# Shaping a minibinder for the Rieske domain of YhfW

The target was the Rieske domain of YhfW, a putative 2Fe-2S iron-sulfur protein from Bacillus subtilis, and the starting design was a helical minibinder of 78 residues. All structures and binding effects described here were computed, not measured in a laboratory.

Target sequence: KPDVQFEDISPGEGKAVTINGRRAGAFRDETGCLHLVDTTCTHLGCEVEWNDSEHTWDCPCHGSRFKPSGEVVEGPAIKPLKQIDLD

Starting binder: SAAERYREARRRRAIENAKRLMRRILEGDPDAFVERMGGEEALEDLESLIKYFEDVDDEELKRLRRRLRRVVERRRAQ

The two are predicted to dock like this:
């Protein structure tokens, strides 16, 4: 279950959340749409953290960075963050 | 600036973490690591790590990259 209400995430804001017991990140875009990603870095599995100043998910381990929706901005990761689709 | 110091600190930490990871892989069982981390996907991740840090002027990292590159090359030849 999500431990954090998604309604509390404002447009332009990203936040770490828990979905069905799994770590995740939520970002609400400027149109109000919610983007959910697995915060497991696709380079060797560290947990990425939200960078509010640059609006990226930053991996603290080897420097990978991802767009709010999960696409790679900076390596060494080469694959986007896994998307989470709520039923 | 604070933002520049943050980015520089993150870069230094990433370099030290890369060295720590490479040492752990090379001193342990590299074949088991590759299998556990997805086989070919693990090799791609290791190659990306090696390339991402290729311009870093750190003698230990240079040695670790060369040794790790040999592991990747050996696995791809199999």
């Amino acid at each position: 279950k999500p431990d954090v209400q998604f309604e509390d995430i404002s447009p332009g804001e990203g936040k770490a959340v828990t979905i069905n017991g799994r770590r995740a990140g939520a970002f609400r875009d400027e149109t109000g749409c919610l983007h959910l990603v697995d915060t497991t870095c696709t380079h060797l599995g560290c947990e990425v953290e939200w960078n509010d100043s640059e609006h990226t998910w930053d991996c603290p381990c080897h420097g990978s960075r991802f767009k709010p929706s999960g696409e790679v901005v900076e390596g060494p990761a080469i694959k986007p963050l896994k998307q989470i689709d709520l039923d | 600036s604070a933002a520049e110091r943050y980015r520089e600190a993150r870069r230094r930490r990433a370099i030290e973490n890369a060295k720590r990871l490479m040492r752990r892989i090379l001193e342990g069982d590299p074949d088991a690591f590759v299998e556990r981390m997805g086989g070919e996907e693990a090799l791609e991740d290791l190659e990306s790590l090696i390339k991402y840090f290729e311009d870093v002027d750190d003698e230990e990292l240079k040695r670790l990259r060369r040794r790790l590159r040999r592991v990747v090359e050996r696995r791809r030849a199999q």

The binder sat mainly against the target's loops. On helix 1, Arg7 formed a salt bridge with target Glu54, Arg10 lay against the like-charged target Arg65, Ala14 rested on target His62, and Asn17 hydrogen-bonded to the backbone of target Cys61.

On helix 3, Asp45 met target His43 and Lys79, Ser48 hydrogen-bonded to the backbone of target Pro76, and Leu49 leaned on target His43 and His62. The binder's Tyr52 lay along target Glu74, Gly75 and Pro76, hydrogen-bonding to the glutamate.

Each variant was built on the best design so far, called the reference, and compared with it. Mutations always refer to the binder.

## 1. E41K

E41K, in helix 3, was predicted to bind better. The glutamate had made no lasting contact, whereas the lysine hydrogen-bonded to the backbone of target Thr42 and His43, and binder Asp45 gained packing on target Leu44. A long side chain ending in a hydrogen-bond donor probably suited the loop's carbonyl oxygens. This variant became the reference.

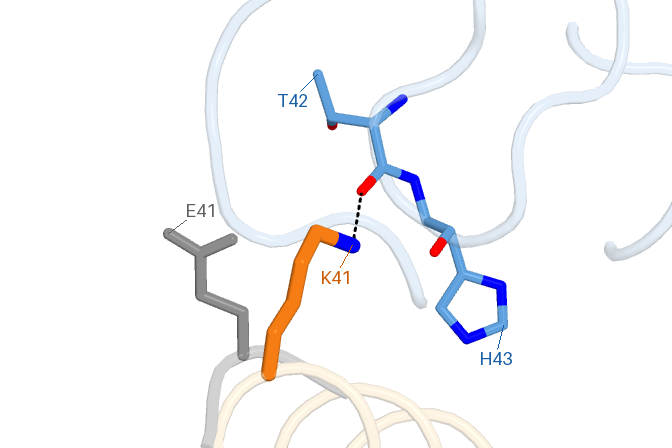
E41K beside target Thr42 and His43, with the old side chain gray, the new one orange and target residues blue. Dashes in these pictures mark polar contacts in a single prediction; some don't hold up in repeat predictions, and the text doesn't count them.

## 2. D45H, Y52W and F53Y

Combining D45H, Y52W and F53Y in helix 3 gave a variant far inferior by the score. It had no reliable placement on the target. Enlarging Asp45 and Tyr52, both already seated in the interface, may have crowded it, but the three mutations could not be judged separately.

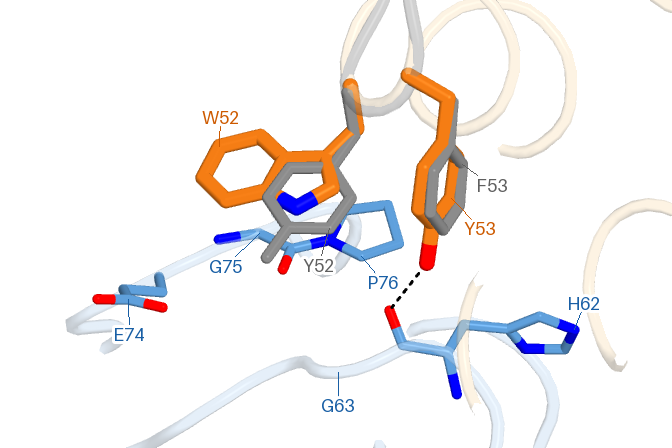
Y52W and F53Y with target His62, Gly63, Glu74, Gly75 and Pro76.

## 3. L68V

With L68V in helix 4, the design was predicted to bind better. Neither leucine nor the smaller valine consistently touched the target, so the contacts did not explain the gain. The valine was carried forward.

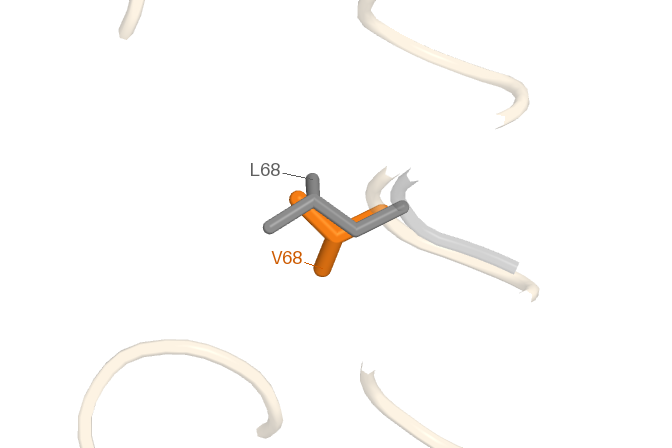
L68V, with no target residue near enough to be drawn.

## 4. D45Y

D45Y was predicted to bind much worse, and its position on the target became uncertain. Asp45 had packed on target His43 and Leu44, with a backbone hydrogen bond to the histidine. An aromatic ring may be too large for such a close approach, which would also fit the earlier variant containing D45H.

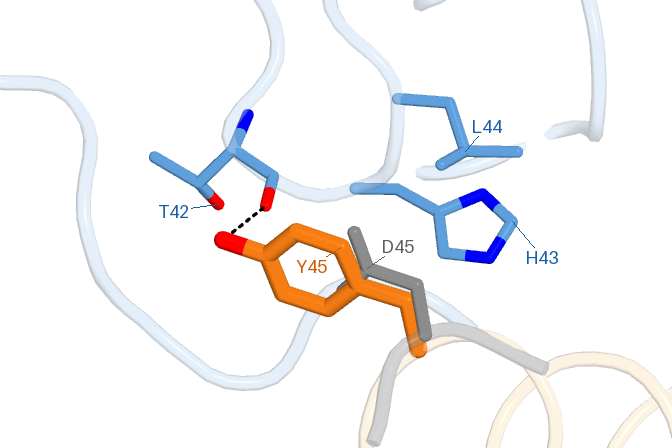
D45Y next to target Thr42, His43 and Leu44.

## 5. A18T

A18T, in helix 1, left the score about unchanged. Threonine, like alanine, only grazed target His62. Binder Arg10 picked up packing on target Asp58 and a hydrogen bond to the backbone of target Cys59, but these brought no net advantage, and the reference kept its alanine.

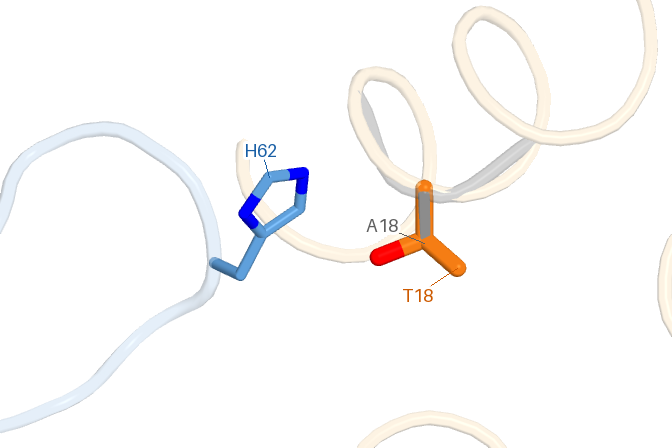
A18T near target His62.

## 6. S48I

The S48I variant was far inferior by the score, with no dependable binding arrangement. Ser48 had nestled against target Pro76 and Ile78 while hydrogen-bonding to the proline's backbone. Those hydrophobic neighbors might seem to invite isoleucine, but it is bulkier and has no hydroxyl, and either difference could have mattered.

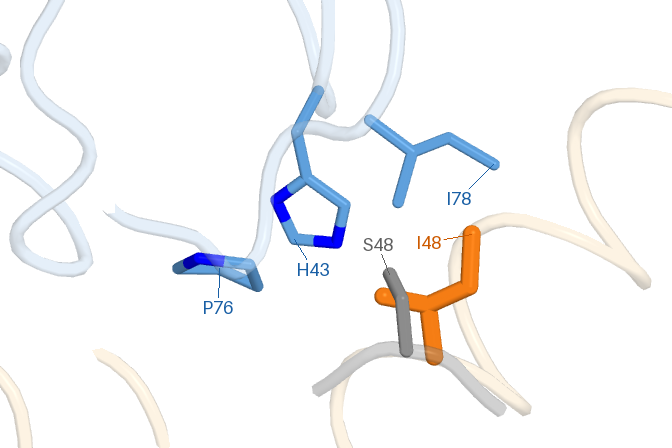
S48I among target His43, Pro76 and Ile78.

## 7. N17D, R20K, L21F and D55K

N17D, R20K and L21F in helix 1, together with D55K in a loop, were predicted to make binding much worse. No convincing complex emerged. Of the original residues, only Asn17 had a firm contact, its hydrogen bond to the backbone of target Cys61. Aspartate cannot donate such a bond as an amide can, though extra bulk at position 21 was another possible cause.

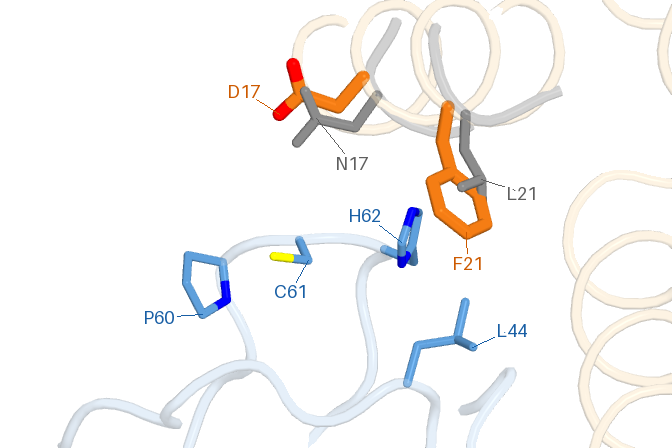
N17D and L21F, overlaid on the earlier design's pose, with target Leu44, Pro60, Cys61 and His62.

## 8. A18V, F33L and Y52F

A variant carrying A18V, F33L and Y52F proved far inferior by the score and could not be placed with confidence. Binder Ala18 and Phe33 had only brushed the target, but Tyr52 had hydrogen-bonded to target Glu74 and the backbone of Gly75. Phenylalanine keeps the ring and drops the hydroxyl, making that loss a plausible, though unisolated, cause.

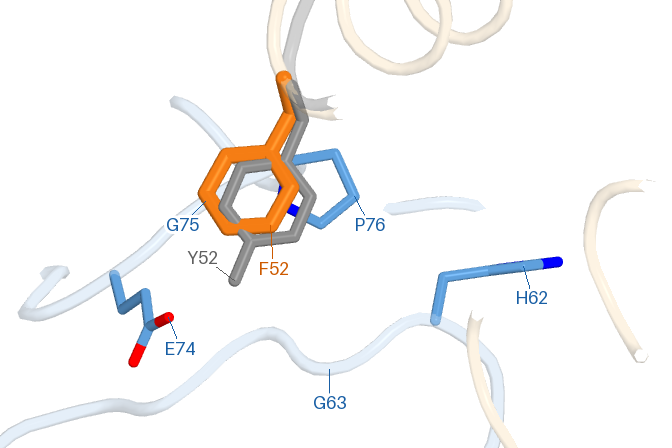
Y52F with target His62, Gly63, Glu74, Gly75 and Pro76.

## 9. N17L, A18S and Y52N

With N17L, A18S and Y52N, the design was predicted to bind far worse. Its docking was unresolved. Leucine removed the amide that had reached target Cys61, while asparagine was probably too short to replace the tyrosine along target Glu74 to Pro76. Two contact points changed at once, so their shares of the loss stayed unknown.

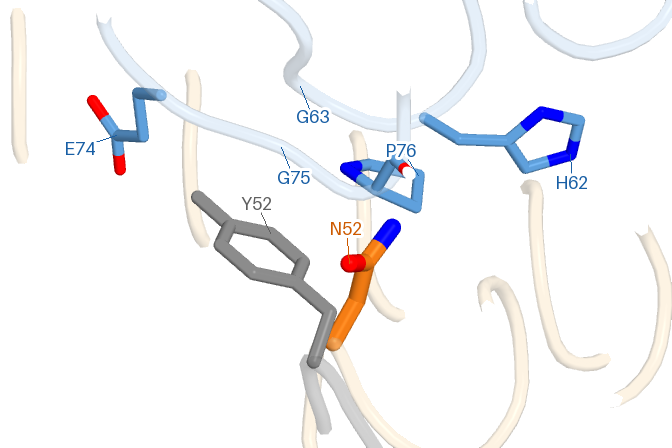
Y52N, superimposed on the earlier design's pose, with target His62, Gly63, Glu74, Gly75 and Pro76.

## 10. L49K

L49K, in helix 3, made the design much inferior by the score, leaving no trustworthy pose. Leu49 had packed against the rings of target His43 and His62. Lysine likely fitted them less snugly and brought a charge into a sheltered spot.

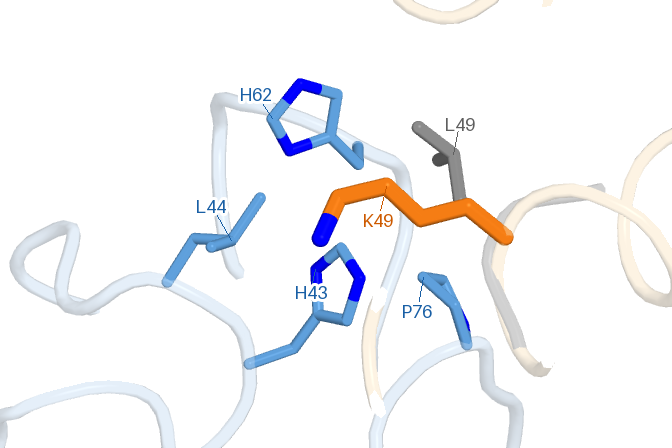
L49K, laid onto the earlier design's pose, with target His43, Leu44, His62 and Pro76.

## 11. F53P

The F53P variant was predicted to bind much worse and found no clear seat on the target. Phe53 had made only glancing contact with target His62, so there was little direct interaction to lose. More likely, proline, which lacks a backbone NH, disturbed helix 3 right beside binder Tyr52.

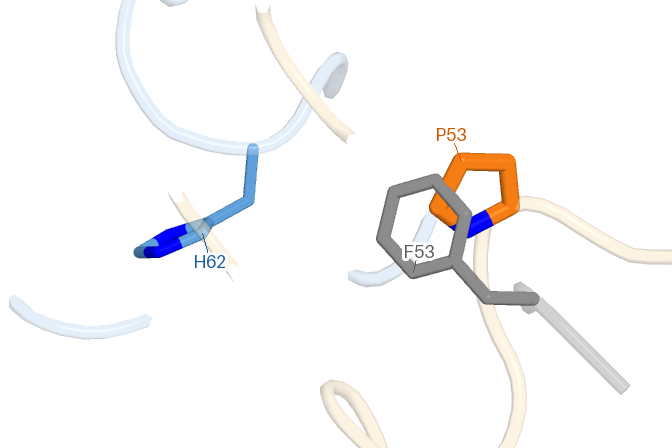
F53P, overlaid on the earlier design's pose, near target His62.

## 12. A3L, R24E and R69M

A3L and R24E in helix 1, plus R69M in helix 4, yielded a design superior by the score. Ala3 had hardly reached target Glu54, whereas the longer leucine packed against it. Positions 24 and 69 had no regular target contact before or after. The new packing may have helped, but credit belonged to the set, and all three mutations entered the reference.

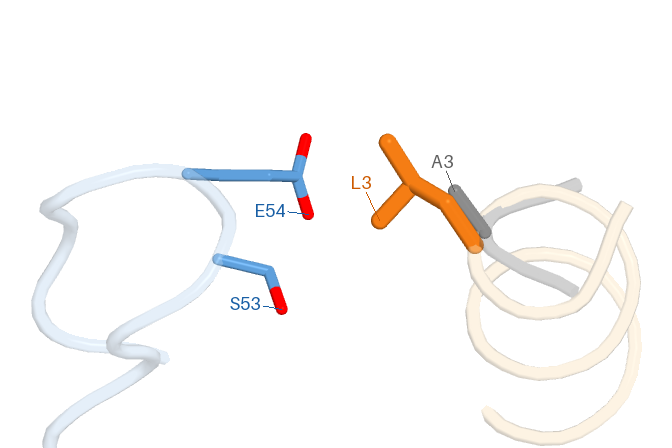
A3L beside target Ser53 and Glu54.

## 13. L3A, A14R, L21A and E24R

Making L3A, A14R, L21A and E24R together in helix 1 gave a variant predicted to bind far worse. Its placement was unreliable. Two mutations undid recent changes, and L21A trimmed a residue that had skimmed target Leu44 and His62. A14R was another suspect, putting a long, charged side chain where a methyl group had rested on target His62.

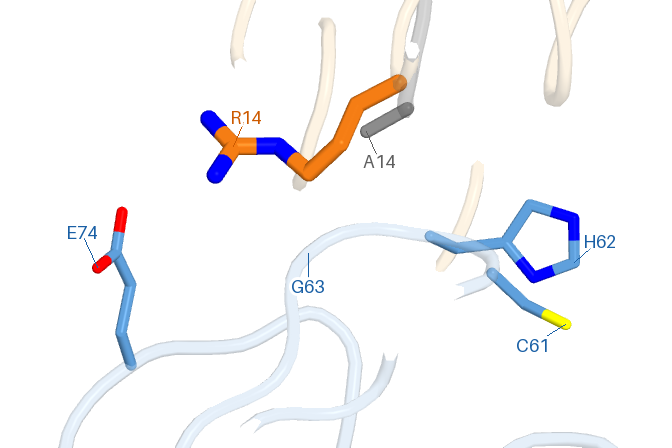
A14R, superimposed on the earlier design's pose, with target Cys61, His62, Gly63 and Glu74.

## 14. A18T, E24R and K51A

The combination of A18T, E24R and K51A was inferior by the score. Position 18 still just grazed target His62, and positions 24 and 51 stayed out of steady contact, so the interface offered no explanation. A18T had been neutral in an earlier reference, which tentatively pointed to the other two mutations, both of which altered the binder's charge.

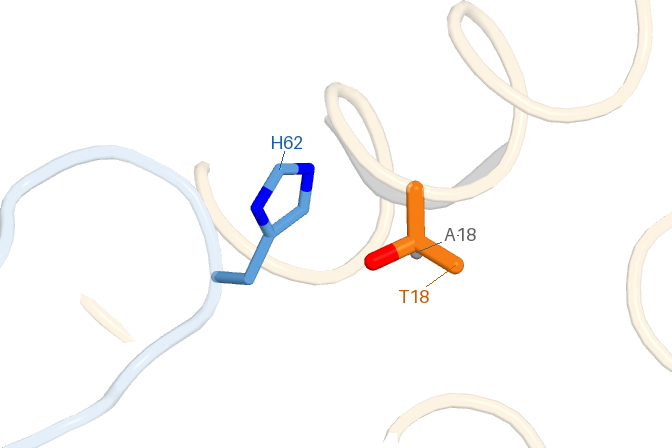
A18T alongside target His62.

## 15. L21Y

For L21Y, the prediction was much worse binding, with no well-defined complex. Leu21 had only lightly touched target Leu44 and His62, but light contact need not mean spare room. Since variants with phenylalanine or alanine here also fared badly, albeit with other mutations, leucine's size and shape may suit this position or the binder's own packing.

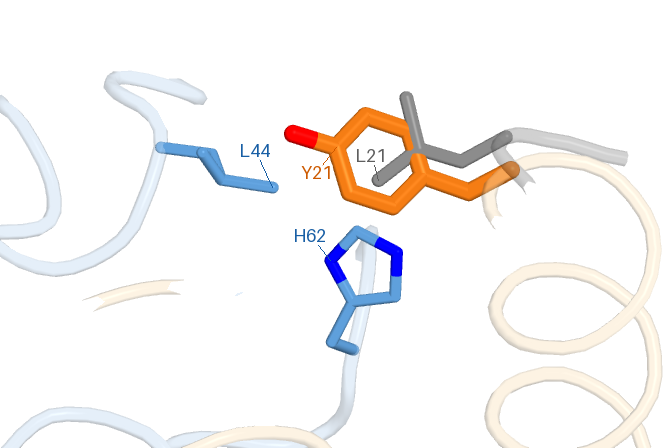
L21Y near target Leu44 and His62.

## 16. L3R, R10F, M37Q and F53Y

Together, L3R, R10F, M37Q and F53Y were predicted to bind better. Arg3 kept the packing on target Glu54 and added hydrogen bonds to target Ser53, including its backbone. Phe10 gave up the arginine's hydrogen bond to the backbone of target Gly63 but spread over target Asp58, Cys59, Gly63 and Arg65, removing a positive charge from beside the last.

In helix 2, Gln37 packed on target Leu44, which methionine had scarcely reached. Tyr53 hydrogen-bonded to the backbone of target His62, presumably through its new hydroxyl. On the other hand, binder Tyr52 lost its packing on target Glu74, and binder Arg7 came close to the like-charged target Arg65. All four mutations were kept, with no one of them shown to be responsible.

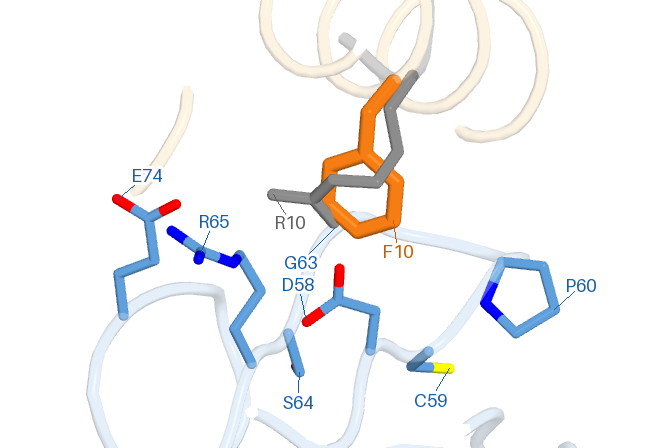
R10F with target Asp58, Cys59, Pro60, Gly63, Ser64, Arg65 and Glu74.

## 17. F10L, N17V, A18H and L49Y

F10L, N17V, A18H and L49Y produced a design far inferior by the score, without a credible pose. Leucine shrank the broad contact at position 10, and valine could not supply Asn17's hydrogen bonds to the backbone of target Pro60 and Cys61. The larger rings at positions 18 and 49 may also have crowded target His62.

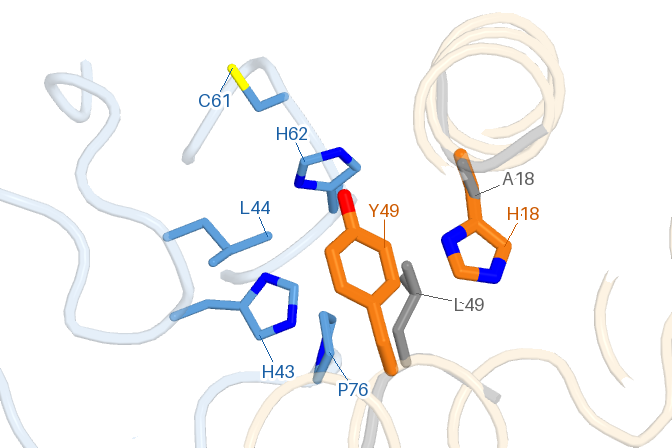
L49Y and A18H, laid onto the earlier design's pose, with target His43, Leu44, Cys61, His62 and Pro76.

## 18. A18L, S48M and Y53A

The variant with A18L, S48M and Y53A was predicted to bind much worse, and how it would sit was unclear. It removed the side chains that had hydrogen-bonded to the backbone of target Pro76 and His62, and added bulk at positions 18 and 48. The result echoed S48I, although any of the three could have contributed.

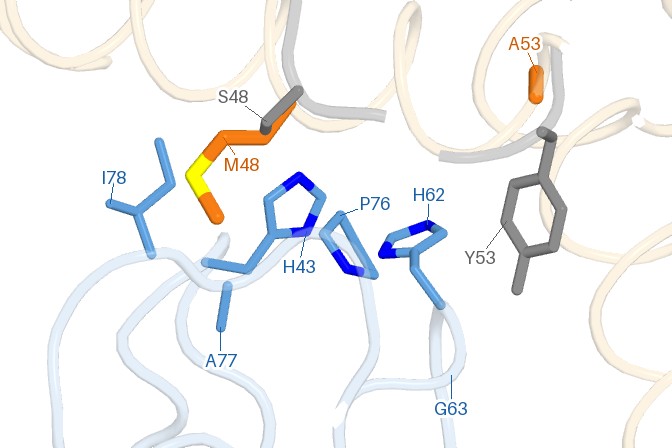
S48M and Y53A, overlaid on the earlier design's pose, with target His43, His62, Gly63, Pro76, Ala77 and Ile78.

## The best design

Variant 16 was the best overall, with a confidently modelled interface, and was predicted to bind far better than the start. It carried A3R, R10F, R24E, M37Q, E41K, F53Y, L68V and R69M.

Final binder: SARERYREAFRRRAIENAKRLMREILEGDPDAFVERQGGEKALEDLESLIKYYEDVDDEELKRLRRRVMRVVERRRAQ

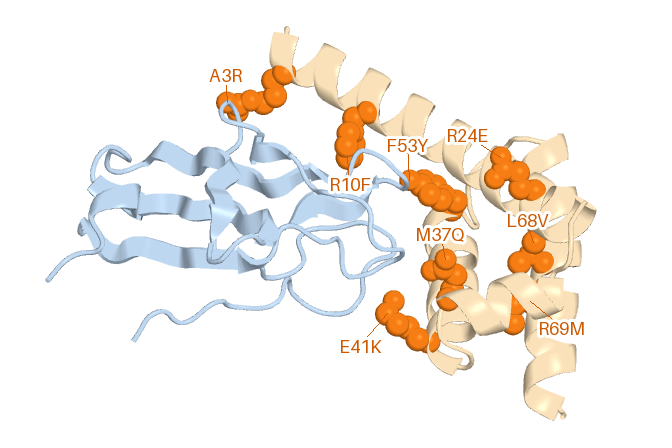
The final complex, with the target pale blue, the binder pale orange and side chains that differ from the start as orange spheres.

## What this target wants

The predictions favored a binder that offers hydrogen bonds to the target's loop backbone: Lys41 to Thr42 and His43, Asn17 to Pro60 and Cys61, Ser48 to Pro76, and Tyr53 to His62. Around the two target histidines, they favored close packing by modest side chains, namely the binder's Ala14, Asp45 and Leu49.

Broader patches appeared to suit aromatic rings, with binder Phe10 against target Asp58, Cys59, Gly63 and Arg65, and binder Tyr52 over target Gly75 and Pro76 while hydrogen-bonding to Glu74. Nearer the edges, binder Arg3 and Arg7 engaged the target's Ser53 and Glu54, binder Tyr6 hydrogen-bonded to target Asp58, and binder Gln37 met target Leu44. The support for positions 3, 10, 14, 17, 37 and 52, and for tyrosine at 53, came only from combined mutations.

The clearest things to avoid, each predicted to be very costly alone, were tyrosine at binder position 21 or 45, isoleucine at 48, lysine at 49 and proline at 53.